Editing a nanobody against a cyanobacterial methyltransferase

The target is a SAM-dependent methyltransferase from Cyanophyceae, possibly one domain of it: MKNSIQNHYQNLASQYDKFWGDSSQFINFLTQAIIENLQLKPTDILVDLGCGTGIYSKEIRAQINLKNKIICVDPSDKMLEKIPNNSYYQTVVKDAVEFANEPGNYDKILIKEMIHHIDNKEKLLKGLFYRLNKQGILLIILLPPTIEYPLFKQALSVYESVQPHYNDLVNLCENIGFKTKVNFIDYNVSISKEKYFNMVKNRYMSLLSRFNDEELEQGLIEMRENYTNVSNLEFCDRFVFLVAKK

The starting binder is a 123-residue nanobody (VHH): QVQLQESGGGLVQAGGSLRLSCTASGRTYPLITMGWFRQAPGKDREFVAAIRWRGGKTDNAGSVKGRFTISRDNAKNTVYLQMNSLKPEDTAVYYCAANVGISQRNESRYAYWGQGTQVTVSS

Co-folded model of the target and the binder:
Amino acid sequence: MKNSIQNHYQNLASQYDKFWGDSSQFINFLTQAIIENLQLKPTDILVDLGCGTGIYSKEIRAQINLKNKIICVDPSDKMLEKIPNNSYYQTVVKDAVEFANEPGNYDKILIKEMIHHIDNKEKLLKGLFYRLNKQGILLIILLPPTIEYPLFKQALSVYESVQPHYNDLVNLCENIGFKTKVNFIDYNVSISKEKYFNMVKNRYMSLLSRFNDEELEQGLIEMRENYTNVSNLEFCDRFVFLVAKK
Amino acid sequence: QVQLQESGGGLVQAGGSLRLSCTASGRTYPLITMGWFRQAPGKDREFVAAIRWRGGKTDNAGSVKGRFTISRDNAKNTVYLQMNSLKPEDTAVYYCAANVGISQRNESRYAYWGQGTQVTVSS
Repeated sequence: MKNSIQNHYQNLASQYDKFWGDSSQFINFLTQAIIENLQLKPTDILVDLGCGTGIYSKEIRAQINLKNKIICVDPSDKMLEKIPNNSYYQTVVKDAVEFANEPGNYDKILIKEMIHHIDNKEKLLKGLFYRLNKQGILLIILLPPTIEYPLFKQALSVYESVQPHYNDLVNLCENIGFKTKVNFIDYNVSISKEKYFNMVKNRYMSLLSRFNDEELEQGLIEMRENYTNVSNLEFCDRFVFLVAKK
Repeated sequence: QVQLQESGGGLVQAGGSLRLSCTASGRTYPLITMGWFRQAPGKDREFVAAIRWRGGKTDNAGSVKGRFTISRDNAKNTVYLQMNSLKPEDTAVYYCAANVGISQRNESRYAYWGQGTQVTVSS
């Protein structure tokens, strides 16, 4: 029961990368922050753990000339089929905890938006600690405990009630032996009010599935009242960058 | 509907300090930015300082940088303007304002305004 409820709420914190404006501009922006917070060097061996279709691995290579293949790990072979089999990428079909506890030495490890799917986070993070070379960096990217999205009050309350606080991961990493730092990476969004309201009407976030049609319509009425004086909605999409150094 | 109430204005000698408060009430959860503007007699209203409701990022006008500090207490729906090293040219009516967007300096983006509180700095 608790794990089933937690998995549902972790899915509510799922991706958002594709709905704000020009998605290539967003991916480029976030990748610059990833490279900076990993302190990524051309000679580094990088693991993209839970890489999905490899969107960020591809953009990393576009922005920095890595001498080594990026090791792209995902449990779904269908996701990895989207990654070219070439001299730039090594694909590994494997569960993240299993990967972390097999032999290997890496300089940098990226975990973006998948840590919520791991039941035994301690086993994962301990394994990754031993896989990292000296001075290696693990970067974990999370959603924050609160958001600025221009949603109705009940939707914001649902998000805040289910979104885990990143301090739990910070404490776990430090107990394992990492030195941690938390950075906030902010992307400013400006989106047409009518476009955004239509996205809400179509339940663009999984948390919106908690509301029946009448509740959702009342929420949309509330949003129109809140934003009567604007044609574009302006808000910050914030990401938590947990930088864990060996 | 958001109502903003300023307090803490008054008369102070040059070099002194004042702390202004602004409490928001009503439907406050959509607010993103809170700010302070001021208007001296015969002059246009001008930006003083602003703060993001979440995250706490601040912006200060150059004329008050290093002397004024904006802060917030989200539990009380209140923003503060700590005004130190006050000068006679700081004399003005100070207005609290609130914005449902991220713009901090642009007066025209602020939808909600307080009634203002007088600050007078004597030489």

The target site spans a loop region from P144 to F152, helical residues including K153, L156, E222 and E225 to Y227, and strands carrying N188, E234 to C236 and R238. Numbering runs sequentially along each chain, without an antibody scheme. All structures and outcomes here come from prediction, not measurement, and real binding may differ. Each round edits the baseline, the best binder so far.

1. Problem: The binder's Y112, in CDR3, only grazes target N226. What does Y112K do? Solution: The variant ranks far lower and has no reliable docked structure. So faint a contact does not explain the drop, though the aromatic ring may help support the binder's own loop.

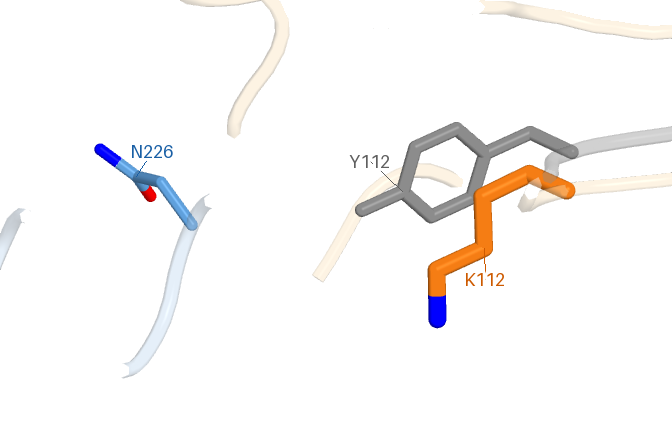
Y112K beside target N226, with the old side chain in gray, the new one in orange and target residues in blue. Only one of the repeated predictions is pictured each time, with dashes for its possible hydrogen bonds; the description keeps to bonds found in a majority of the models.

2. Problem: In CDR3, G101 brushes target E234 and S103 hydrogen-bonds to it. How does G101A/S103K fare? Solution: Predicted affinity is much lower, and the binder's placement becomes uncertain. Lysine might seem a good partner for glutamate, but its long chain may not fit where serine does. The two edits' effects cannot be separated.

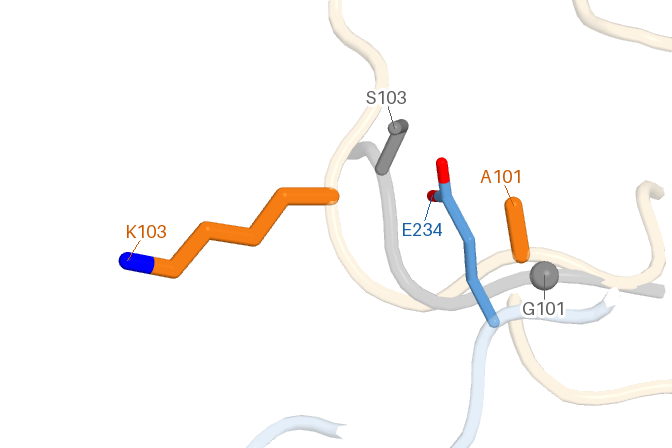
G101A/S103K with target E234.

3. Problem: R52 in CDR2 forms a salt bridge with target E148. What follows from R52G? Solution: This design ranks far below the baseline, with no dependable binding arrangement. Glycine has neither the reach nor the charge to pair with E148, so the loss of that bridge is a likely cause.

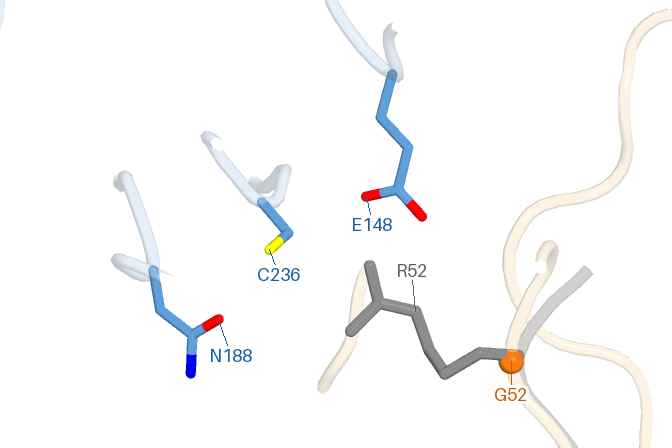
R52G laid onto the earlier design's pose, with target E148, N188 and C236.

4. Problem: R27 in CDR1 makes a salt bridge with target E225 and a hydrogen bond to N226. How does R27S compare? Solution: Predicted affinity is far lower, and the complex cannot be modelled with confidence. Serine is polar but short and neutral, probably a poor substitute for arginine against this acidic helix.

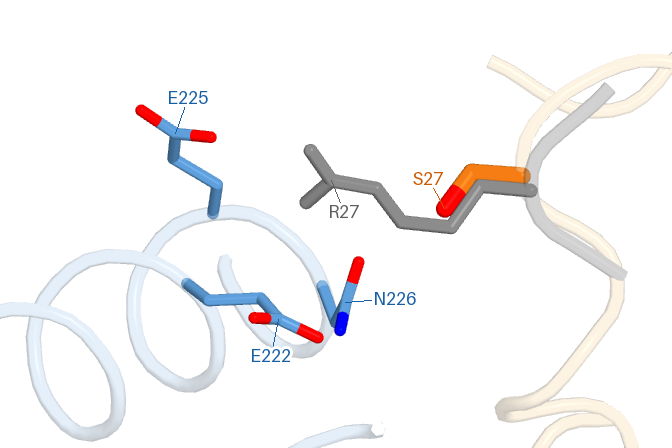
R27S with target E222, E225 and N226.

5. Problem: G55 in CDR2 makes only glancing contact with target R238. What is the effect of G55H? Solution: The variant ranks higher and becomes the baseline. Histidine rests against target E148, C236 and R238, plausibly filling space that glycine leaves empty. The gain comes even though the binder's neighbouring R54 loses its hydrogen bond to the backbone of target I147.

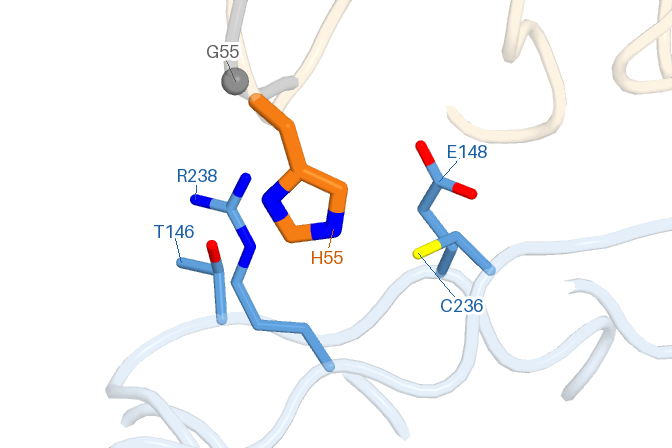
G55H with target T146, E148, C236 and R238.

6. Problem: R54 in CDR2 now just skims target T146, I147 and E148. What happens with R54Y? Solution: Predicted affinity is about unchanged, so the baseline keeps R54. Tyrosine lies against E148, but this seems to offer no net advantage over the loosely engaged arginine.

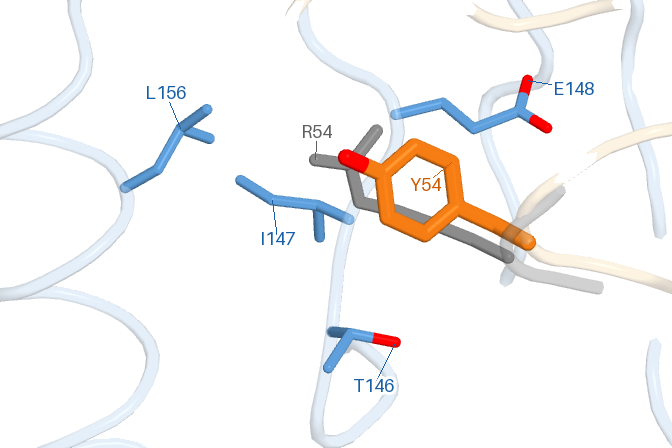
R54Y with target T146, I147, E148 and L156.

7. Problem: I102 in CDR3 nestles against target N188, E234 and F235. Where does I102V rank? Solution: It ranks lower. Valine keeps E234 and F235 but no longer reaches N188. Both side chains are branched and hydrophobic, so isoleucine's additional carbon probably gives a better fit against these strands.

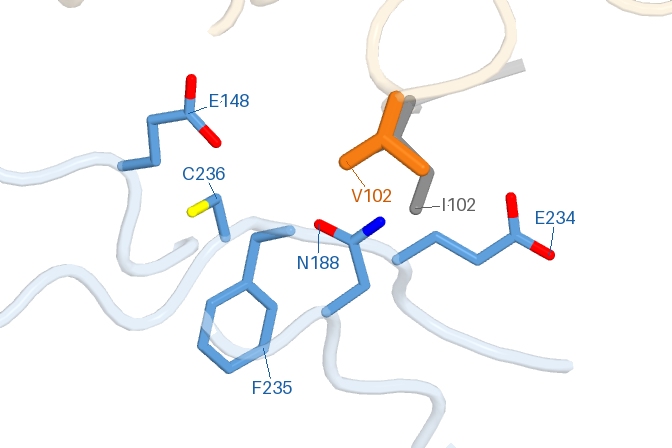
I102V with target E148, N188, E234, F235 and C236.

8. Problem: In the baseline, R109 of CDR3 forms a salt bridge with target E234. What does R109Y bring? Solution: Predicted affinity is lower. Tyrosine finds no lasting contact with the target, which suggests that this position contributes through its charge pair. The binder's R54 regains its hydrogen bond to the target's I147 backbone, apparently without making up the loss.

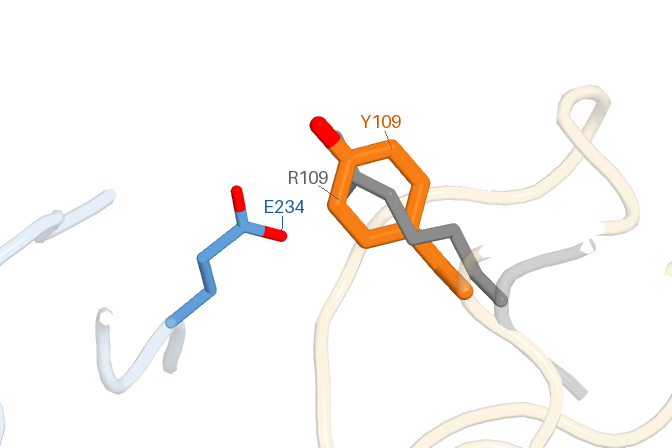
R109Y with target E234.

9. Problem: R52 in CDR2 still pairs with target E148. How does R52N turn out? Solution: The design ranks much lower, and its docking is uncertain. Asparagine can donate hydrogen bonds but is shorter than arginine and uncharged. Taken with round 3, this suggests that polarity alone is not enough opposite E148.

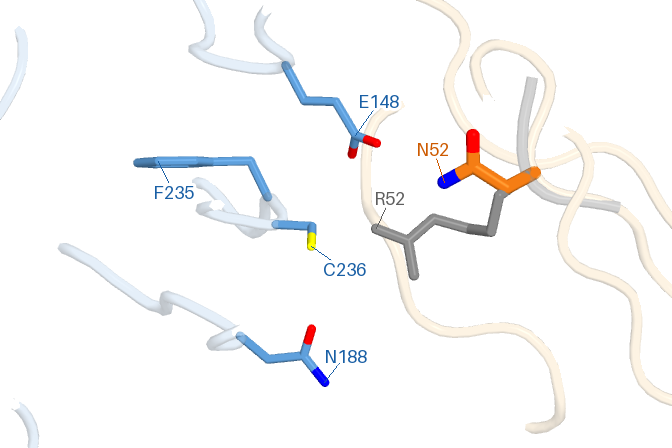
R52N with target E148, N188, F235 and C236.

10. Problem: P30 in CDR1 sits against target N226, and I102 in CDR3 against N188, E234 and F235. What comes of P30Y/I102L? Solution: Predicted affinity is far lower. Y30 still meets N226, leucine keeps isoleucine's partners and adds C236, and binder R54 recovers its bond to the target's I147 backbone. However, binder R27 loses its hydrogen bond to target N226, and binder Y29 leaves target L156. Replacing the rigid proline may disturb CDR1, but neither edit is tested alone.

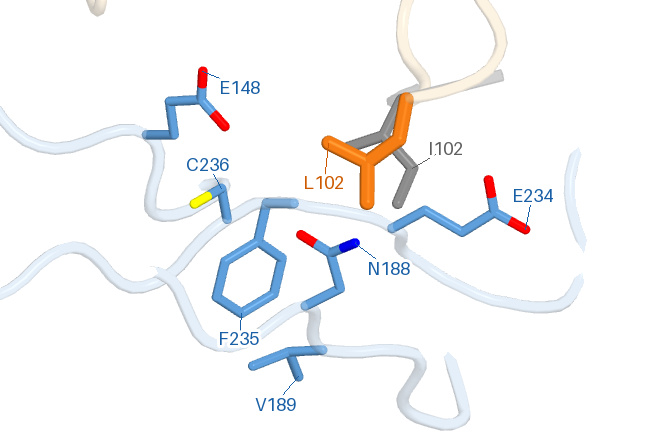
I102L with target E148, N188, V189, E234, F235 and C236.

11. Problem: R54 in CDR2 remains in faint contact with target T146, I147 and E148. What does R54L do? Solution: It ranks higher and is carried forward. Leucine settles against all of these residues, whereas the tyrosine of round 6 engages only E148. A close fit along this target loop appears to matter more here than positive charge.

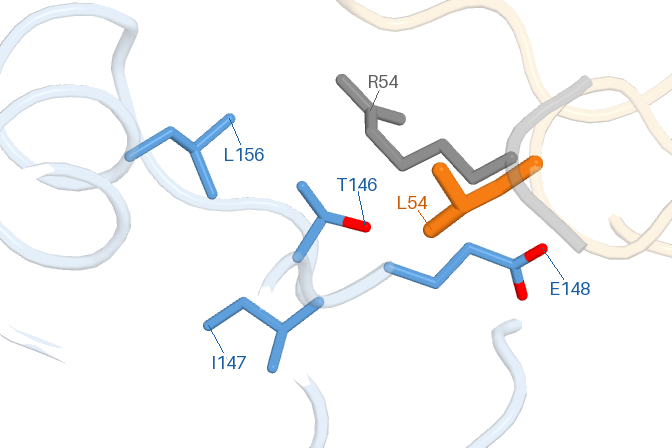
R54L with target T146, I147, E148 and L156.

12. Problem: Y29 in CDR1 lies against target F152, K153 and L156, and hydrogen-bonds to E222, N226 and the K153 backbone. What is the result of Y29F? Solution: Predicted affinity is much lower, with no trustworthy model of the complex. Phenylalanine keeps the ring and lacks only the hydroxyl, so that group's hydrogen bonding probably helps anchor CDR1.

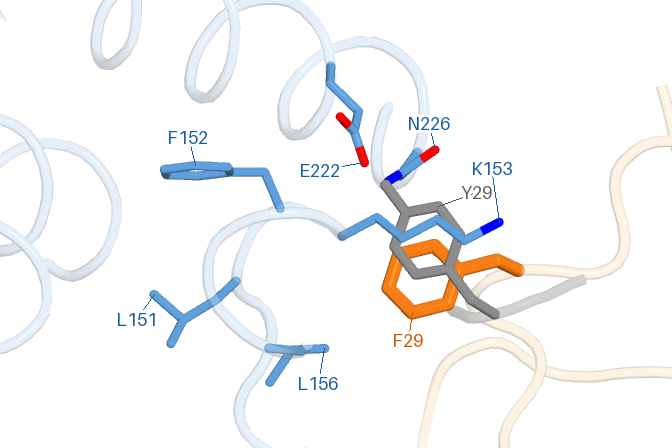
Y29F with target L151, F152, K153, L156, E222 and N226.

13. Problem: G101 in CDR3 has only a passing contact with target E234. How does G101N fare? Solution: It ranks about level with the baseline, and glycine stays. Asparagine hydrogen-bonds to the target backbone at N232 and E234 and leans on L233 and E234, while binder I102 gains a backbone-to-backbone bond with E234. The contacts do not explain the tie, though the cost of desolvating an amide could offset the new bonds.

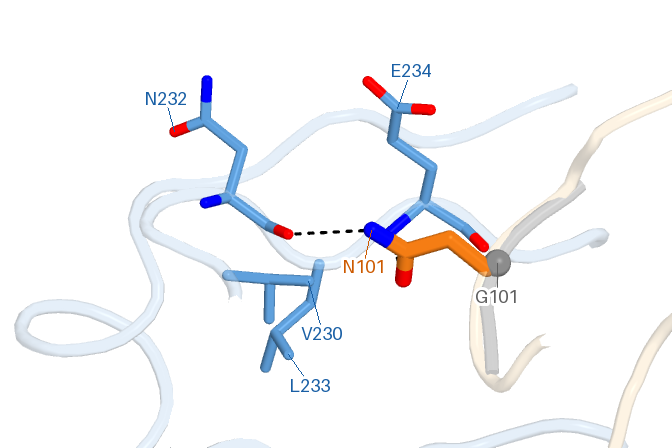
G101N with target V230, N232, L233 and E234.

14. Problem: I32 in CDR1 rests on target F235, and L54 in CDR2 on T146, I147 and E148. What happens with I32K/L54Y? Solution: Predicted affinity is higher, and both edits enter the baseline. K32 lies along target E148, E234 and F235 and hydrogen-bonds to Y227. Y54 keeps leucine's partners, adds C236 and R238, and hydrogen-bonds to the T146 backbone. Binder S103 gains a backbone hydrogen bond to target E234, while binder H55 gives up target R238. Lysine plausibly suits this acidic patch, with its carbon chain still covering F235. Since Y54 brings no gain in round 6, its value may depend on its surroundings, and neither edit can be credited alone.

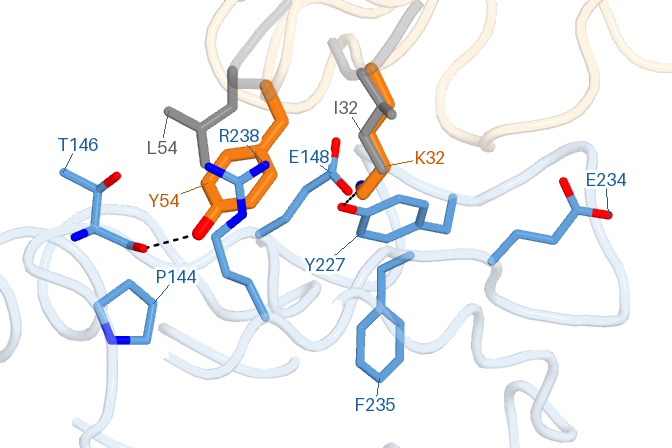
I32K/L54Y with target P144, T146, E148, Y227, E234, F235 and R238.

15. Problem: Y54 in CDR2 touches target T146 to E148, C236 and R238 and bonds to the T146 backbone, while G101 in CDR3 grazes E234. Where does Y54R/G101Y land? Solution: The pair ranks far lower and yields no convincing placement on the target. Arginine may forfeit tyrosine's broad contact, or a bulky ring at 101 may crowd the target strand. Earlier baselines accommodate R54, which casts some suspicion on G101Y, but the cause is not isolated.

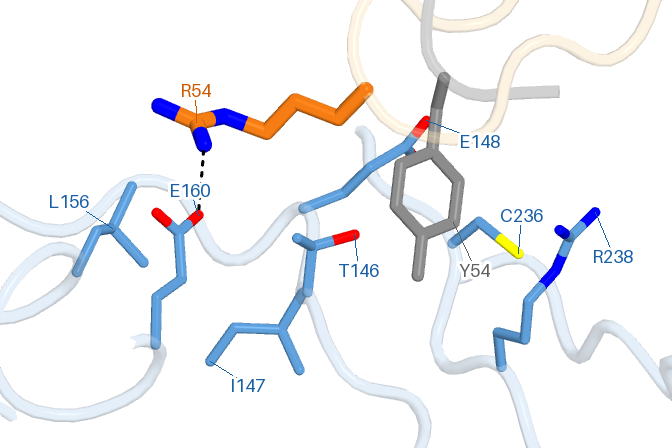
Y54R with target T146, I147, E148, L156, E160, C236 and R238.

16. Problem: The salt bridge from R52 in CDR2 to target E148 persists in this baseline. What does R52W do? Solution: Predicted affinity is far lower. Tryptophan merely brushes target N188, and the bridge is gone. Binder Y29 also loses target F152 and binder Y54 loses target C236, although H55 regains R238. Small, polar and bulky replacements all do poorly at 52, pointing to the charge pair as the common loss.

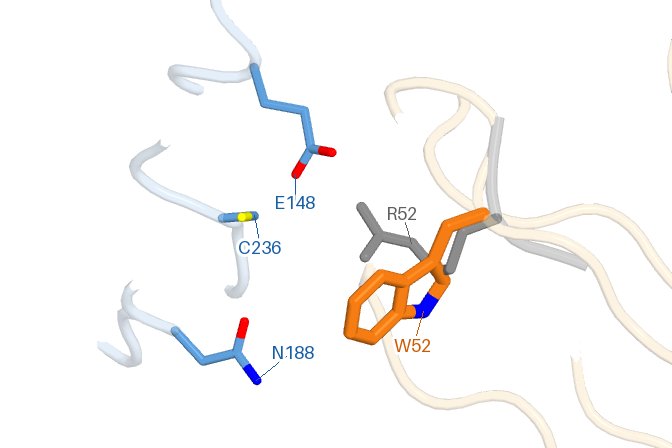
R52W with target E148, N188 and C236.

17. Problem: In CDR1, R27 bonds to target E225 and N226, while Y29 contacts F152, K153 and L156 and hydrogen-bonds to E222, N226 and the K153 backbone. What follows from R27G/Y29D? Solution: The variant ranks lower and is set aside. G27 has no consistent target contact. D29 lies against K153 and forms a salt bridge with it, but also brings its negative charge close to E222. Binder P30 picks up target Y227. These gains probably cannot repay the lost arginine and tyrosine interactions. The contacts leave unclear why the drop is milder than for R27S or Y29F on earlier baselines.

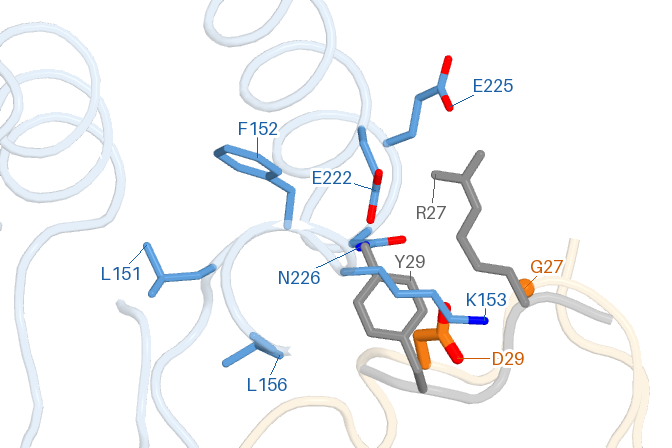
R27G/Y29D with target L151, F152, K153, L156, E222, E225 and N226.

The best design overall is the baseline from round 14, which differs from the start by I32K/R54Y/G55H: QVQLQESGGGLVQAGGSLRLSCTASGRTYPLKTMGWFRQAPGKDREFVAAIRWYHGKTDNAGSVKGRFTISRDNAKNTVYLQMNSLKPEDTAVYYCAANVGISQRNESRYAYWGQGTQVTVSS

It ranks far higher than the starting nanobody, and its interface is predicted with confidence.

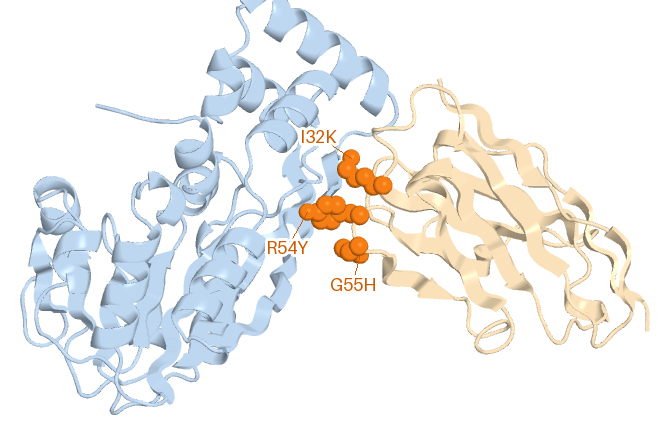
The whole final complex, with the target in pale blue, the binder in pale orange and the side chains that differ from the start as orange spheres.

For this target, the predictions favor long, positively charged binder side chains opposite its glutamates: R52 at E148, R27 at E225 and R109 at E234. They also favor tyrosine at binder position 29, with its ring against target F152, K153 and L156 and its hydroxyl available for hydrogen bonding. Isoleucine at binder position 102 suits the target strands at N188, E234 and F235 better than valine does.

The predicted gains come from fuller contact around the target's T146 to E148 loop and the nearby strand. The binder is favored with histidine at 55, and with leucine at 54 or, better still, tyrosine at 54 together with lysine at 32.

The predictions argue against replacing the binder's arginines at 27, 52 and 109 with neutral residues, removing the Y29 hydroxyl, or putting lysine at 112. Changes to P30 and S103, and a large ring at 101, deserve caution, though each appears only in a paired edit. Added contacts alone, as with G101N, do not guarantee higher predicted affinity.